# Mutating a nanobody against a CHC2 zinc finger

The starting design was a 115-residue nanobody, modelled with its CDR loops and part of its framework against a zinc finger CHC2-type domain-containing protein from Bacteroidetes bacterium 4484_276. All structures and binding outcomes described here came from computation, with nothing measured.

Target sequence: MEIKEIKHSLSIETVLQHYNLKPNKNQMINCPFHKDDKPSLKIYPKTNSFNCFGCDTGGDQIEFIQLKEKCNNFIAS

Starting nanobody sequence: QVQLQESGGGLVQPGGSLRLSCAASGSGFADYRLGWYRQPPGKQREWVATILVNGETDYADSVKGRFAISRDNAKNTVYLQMNDLKPEDTAVYYCNALRHLRRSWGQGTQVTVSS

Residues are numbered sequentially along each chain, without an antibody numbering scheme. In the binder's CDR2, D58 formed a salt bridge with target K42 and a hydrogen bond with target Y44, while L52 and N54 rested against target Y44 and T47, respectively. R33 in CDR1 lay against target G59. From the framework, W47 met target F53, and R45 paired with target D56.

In CDR3, L98 covered target G58, and R103 hydrogen-bonded to target N51 and the backbone of target D56. Binder H100 and L101 reached a target helix, the histidine bonding to E63 and the leucine leaning on E63 and L67.

Each design was made from, and compared with, the best so far, called the parent.

## E56->Q

Taken alone, the E56->Q variant was predicted to bind less tightly than the parent. Binder E56, in CDR2, had only grazed target Y44 and K46, and the variant could not be placed confidently. Losing a negative charge near a lysine may have mattered here, but such faint contacts explain little.

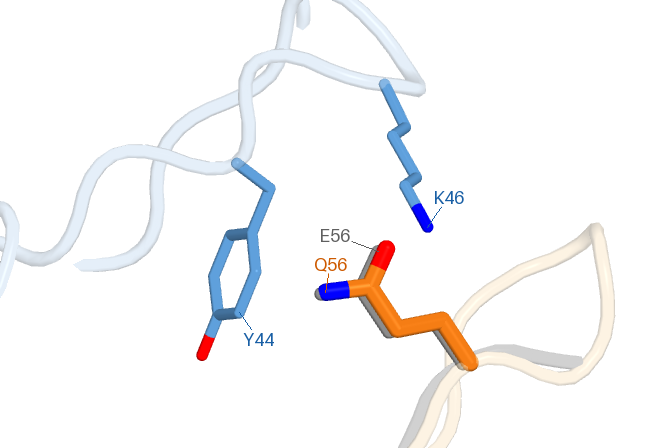
Binder E56->Q near target Y44 and K46, with the old side chain gray, the new one orange and target residues blue. Dashes in these pictures mark polar contacts in a single prediction; only those that persist from model to model count as bonds in the text.

## L52->I

Binding under L52->I was predicted to be impaired. The binder's leucine had rested on the ring of target Y44, whereas isoleucine gave no reliable pose. The two are equally large and similarly hydrophobic, but isoleucine branches closer to the backbone, which suggests that shape mattered here.

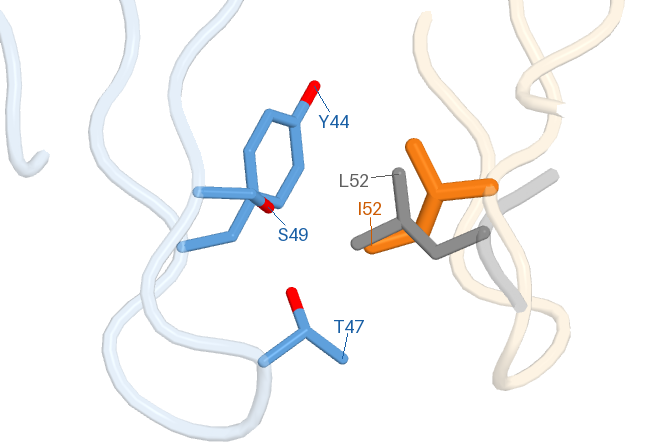
Binder L52->I with target Y44, T47 and S49.

## N54->S/L98->D/L101->I

Following N54->S/L98->D/L101->I, the complex showed weaker predicted binding. The original side chains had met target T47, G58 and the E63/L67 patch, respectively, and their replacements yielded no trustworthy model. Aspartate at binder position 98 would bring charge to a spot that leucine had covered, but the mutations cannot be judged separately.

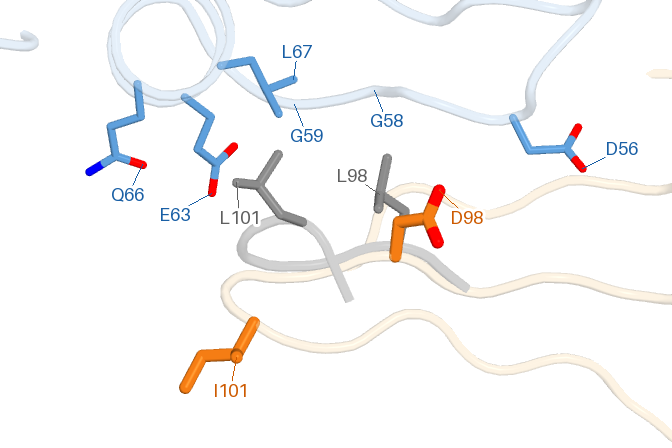
Binder L101->I and L98->D laid onto the parent's pose, near target D56, G58, E63 and L67.

## T50->Y/L52->F/L98->I

The T50->Y/L52->F/L98->I variant was expected to bind less tightly than the parent. Binder T50 had only brushed target N51 and F53, while the leucines had lain against target Y44 and G58. The variant's position was uncertain. New aromatic rings may have crowded CDR2, though the reshaped CDR3 side chain could also have contributed.

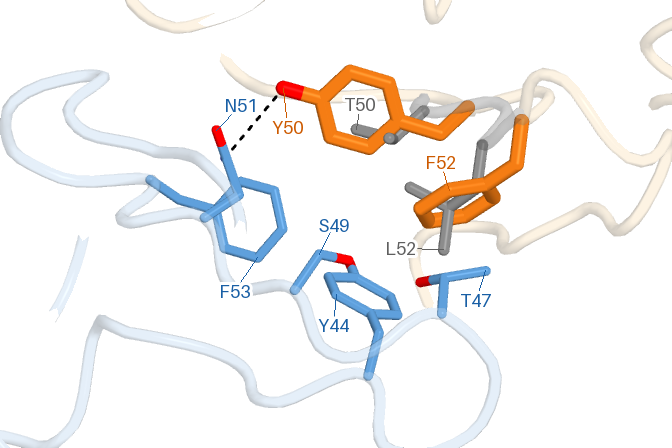
Binder L52->F and T50->Y with target Y44, N51 and F53.

## L98->G

Predicted binding under L98->G was impaired, and no dependable pose emerged. Target G58 has no side chain, so binder L98 had supplied the bulk at that contact. Glycine probably left a gap and made CDR3 more flexible.

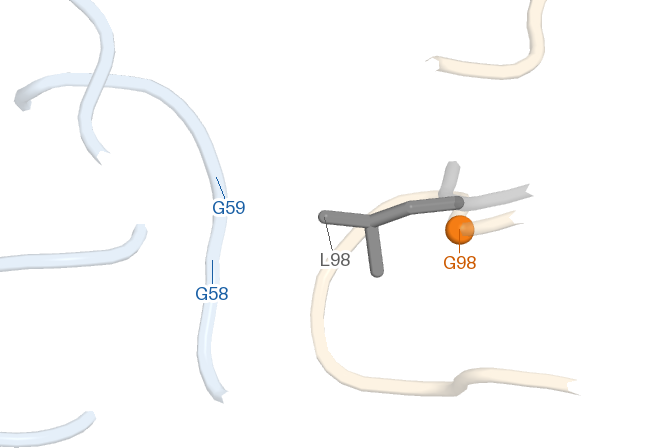
Binder L98->G beside target G58 and G59.

## R33->W/T50->V/N54->D

Following R33->W/T50->V/N54->D, modelled binding was about unchanged. Binder W33 kept the arginine's contact with target G59 and spread over target Y44, S49 and F50. V50 skimmed target Y44 instead of N51 and F53, and D54 added a salt bridge to target K46 while staying against T47.

A richer set of contacts thus brought no clear advantage, perhaps because gains and costs cancelled. The starting design remained the parent.

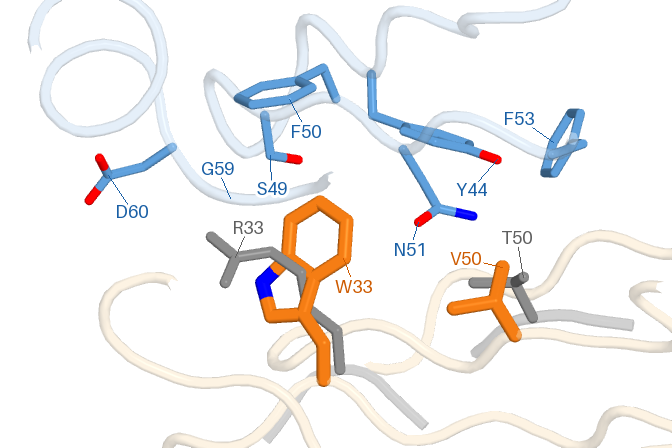
Binder R33->W and T50->V among target Y44, S49, F50, N51, F53 and G59.

## L52->Y/H100->N/R103->F

The L52->Y/H100->N/R103->F variant was predicted to bind less tightly, and it found no convincing placement. It altered the binder's contact with target Y44, its hydrogen bond to E63 and its bonds to N51 and D56 all at once. Phenylalanine cannot donate arginine's hydrogen bonds, although that was only one possible cause.

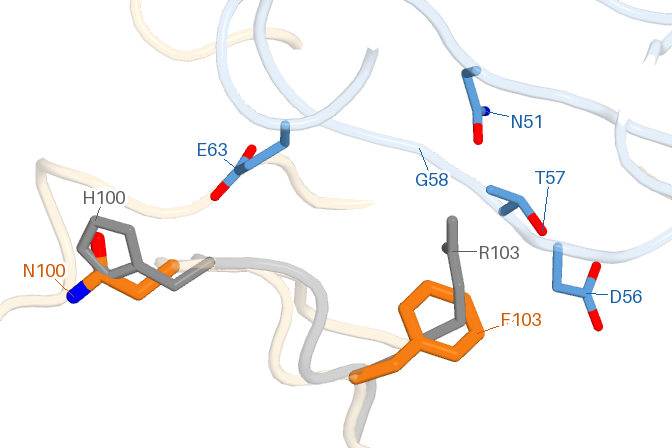
Binder R103->F and H100->N laid onto the parent's pose, near target N51, D56 and E63.

## R33->M

Binding under R33->M was predicted to be greatly improved. Where the CDR1 arginine had met target G59, methionine settled against target N51. Elsewhere, binder L101 gained a backbone-to-backbone hydrogen bond with target G58.

A flexible, uncharged side chain may have fitted this spot more easily and let CDR3 seat better. Tryptophan had also removed the charge without a net gain, but it was bulkier and came with other mutations. The R33->M design became the parent.

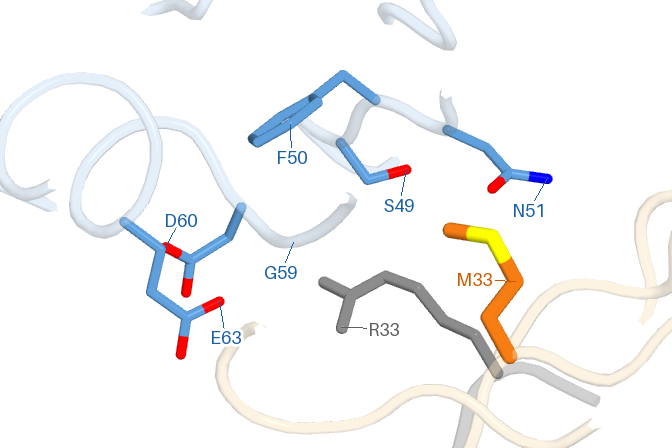
Binder R33->M with target S49, F50, N51 and G59.

## L98->Y

Following L98->Y, the complex showed much weaker predicted binding. The leucine's contact with target G58 gave way to a model too uncertain to interpret. Since glycine had also fared poorly, this binder position seemed to need a particular size, with tyrosine probably too large.

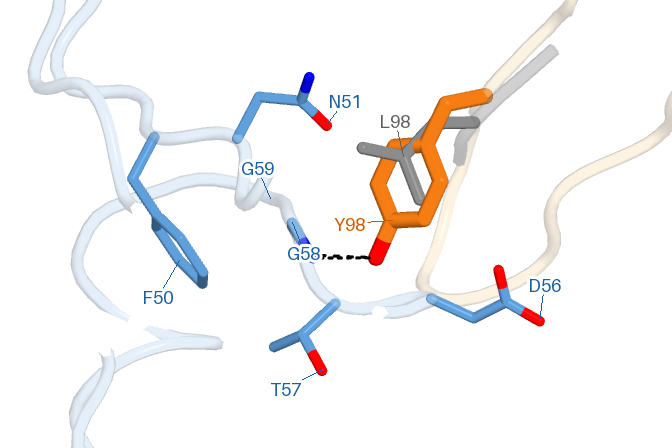
Binder L98->Y near target N51, G58 and G59.

## R103->L

Taken alone, the R103->L variant was expected to bind far less tightly than the parent. Binder R103 had hydrogen-bonded to target N51 and the backbone of C52 and T57, while lying along D56. Leucine produced no credible pose. This polar site probably needed a long, positively charged hydrogen-bond donor.

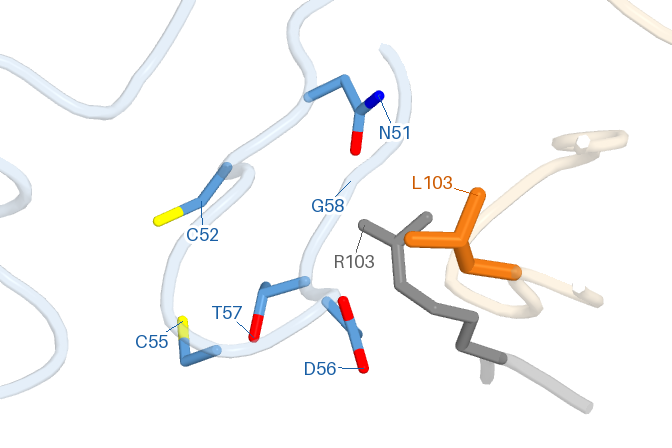
Binder R103->L with target N51, C52, D56 and T57.

## L52->A/E56->M/H100->A

Predicted binding under L52->A/E56->M/H100->A was severely impaired, with no well-defined placement. The alanines cut back the side chain resting on target Y44 and removed the one bonding to target E63. Methionine replaced a glutamate that had scarcely reached target Y44 and K46. The truncations were plausible causes, but neither was tested alone.

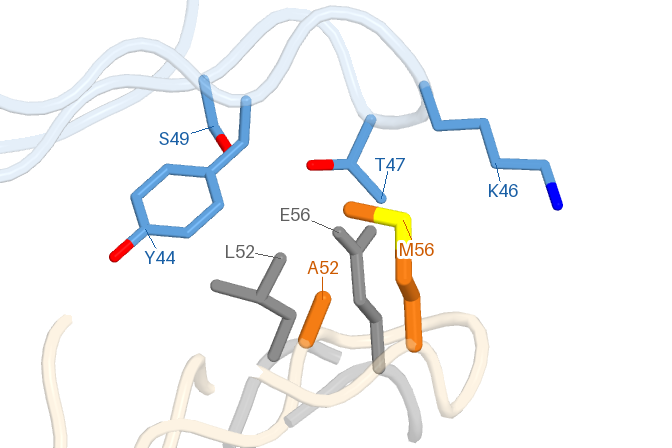
Binder L52->A and E56->M near target Y44, K46 and T47.

## L98->F

Following L98->F, modelled binding was much weaker. Phenylalanine kept the contact with target G58 and extended to G59. Binder R45 gained a salt bridge with target D56, binder W105 came against that same aspartate, and L101 made a backbone hydrogen bond to target E63.

However, binder H100 lost its bond to target E63, and L101 lost its backbone pairing with target G58. The ring apparently displaced CDR3, in keeping with the size limit that tyrosine had suggested.

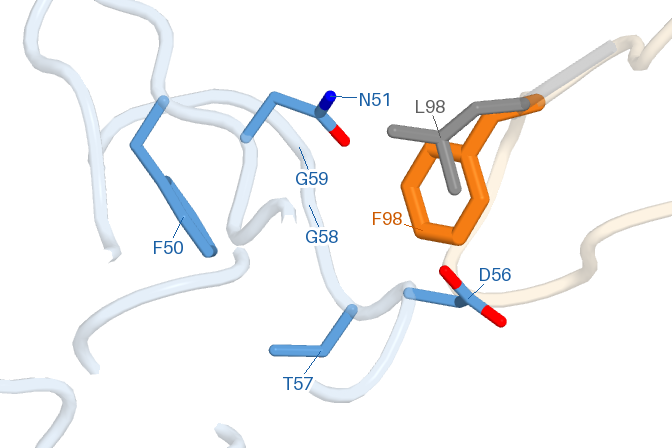
Binder L98->F with target N51, D56, G58 and G59.

## E56->Q/H100->R/R103->K

The E56->Q/H100->R/R103->K variant was predicted to bind more tightly than the parent. Binder Q56 stayed at the fringe of target Y44 and K46. R100 lay against target E63, replacing histidine's hydrogen bond with a nearby positive charge. K103 kept the contacts with target N51, C52 and D56, but bonded to the backbone of C55 instead of T57. Binder L98 also gained contact with target N51.

Both new CDR3 side chains plausibly suited their acidic neighbours, but no single mutation can take the credit. E56->Q had been unfavorable alone in the starting design, so it may have been a passenger or depended on context. All three were carried into the new parent.

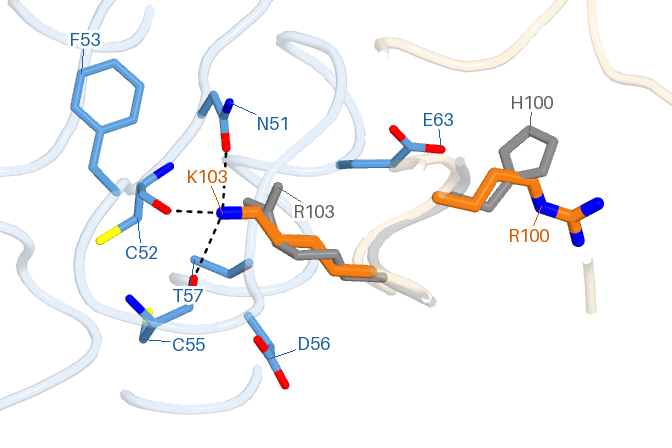
Binder R103->K and H100->R with target N51, C52, C55, D56 and E63.

## L101->W

Binding under L101->W was predicted to be greatly impaired. Binder W101 retained the backbone bond to target G58 and the contacts with target E63 and L67, and it additionally reached Q66. These contacts do not explain the decline, though the large ring may have fitted awkwardly beside the helix.

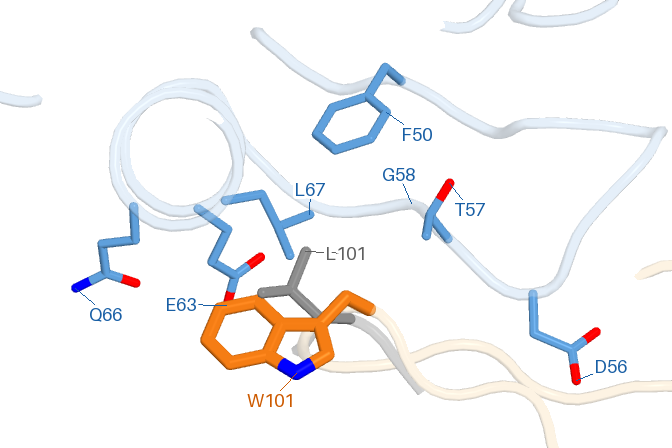
Binder L101->W with target G58, E63, Q66 and L67.

## R102->Y

Following R102->Y, the complex showed far weaker predicted binding. Binder R102 had only grazed target D56, and tyrosine made no consistent contact at all. The wider effects were larger: binder L98 left target N51, L101 lost its backbone bond to target G58, and W105 lost a hydrogen bond to target D56. Binder R100 also came close to the like-charged target K7.

Despite its light contact, the arginine may have helped hold CDR3 in position.

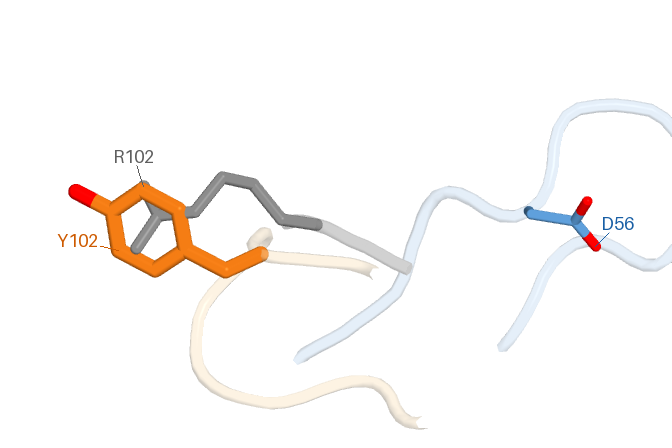
Binder R102->Y beside target D56.

## M33->N/D58->Y/R100->H

The M33->N/D58->Y/R100->H variant was expected to bind far less tightly and could not be positioned with confidence. In the parent, binder M33 had touched target Y44 and N51, D58 had bonded to target K42 and Y44, and R100 had lain against target E63. Tyrosine cannot reproduce aspartate's salt bridge, but with all three sites changed, the cost of each remained unknown.

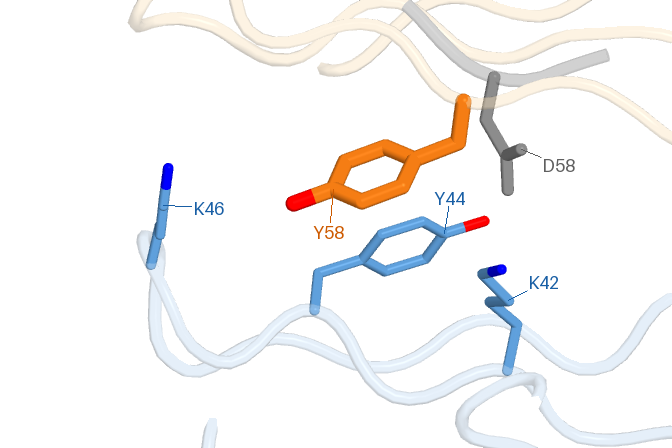
Binder D58->Y with target K42, Y44 and K46.

## L101->N

Predicted binding under L101->N was improved. Asparagine gave up the leucine's packing against target E63 and L67 and rested on target T57 instead. It kept the backbone pairing with target G58 and added hydrogen bonds to the backbone of G58 and E63. Binder R102 gained a backbone-to-backbone bond with target D56, while W105 lost its bond to that residue.

Read alongside tryptophan, this suggested that a compact amide able to reach backbone groups served better here than hydrophobic bulk. The mutation was kept.

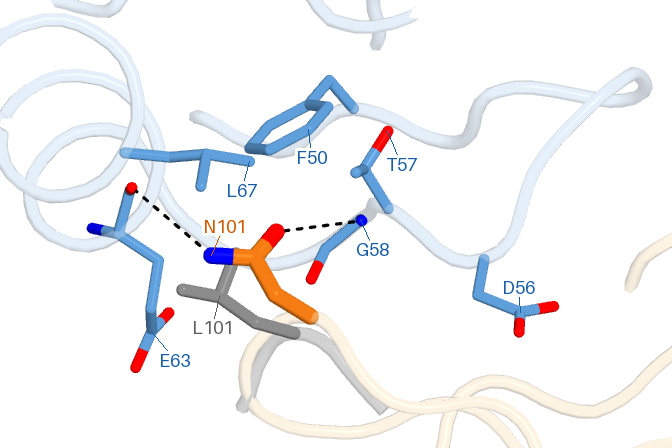
Binder L101->N with target D56, T57, G58, E63 and L67.

## The final design

The best design carried R33->M/E56->Q/H100->R/L101->N/R103->K and was predicted to bind far better than the starting nanobody. In its confidently modelled interface, binder R100 formed a salt bridge with target E63, and framework Y37 and W47 both met target F53.

Final nanobody sequence: QVQLQESGGGLVQPGGSLRLSCAASGSGFADYMLGWYRQPPGKQREWVATILVNGQTDYADSVKGRFAISRDNAKNTVYLQMNDLKPEDTAVYYCNALRRNRKSWGQGTQVTVSS

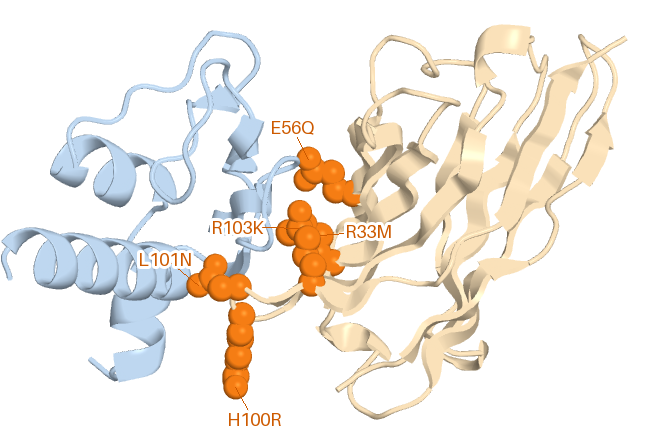
The whole final complex, with the target pale blue, the binder pale orange and side chains that differ from the start as orange spheres.

## What this target wants from a binder

The predictions favored a CDR3 that followed the target from N51 to E63, bonding extensively to its backbone. On the binder, that meant leucine at 98 against target N51 and G58, a small polar amide at 101, and arginine retained at 102. It also meant a positive hydrogen-bond donor at 103, near target N51, C52, C55 and D56. Arginine at 100 complemented target E63, although its benefit was never isolated.

Outside CDR3, the models favored flexible, uncharged methionine at binder position 33 and leucine at 52 against target Y44. Binder D58, paired with target K42 and Y44, and the framework aromatics at target F53 looked worth preserving, though none was tested individually.

The predictions argued against aromatic rings at binder positions 98, 101 and 102, glycine at 98, isoleucine at 52 and a hydrophobic residue at 103. Overall, they favored side chains that let CDR3 sit closely along the target's backbone over larger ones that merely touched more of its surface.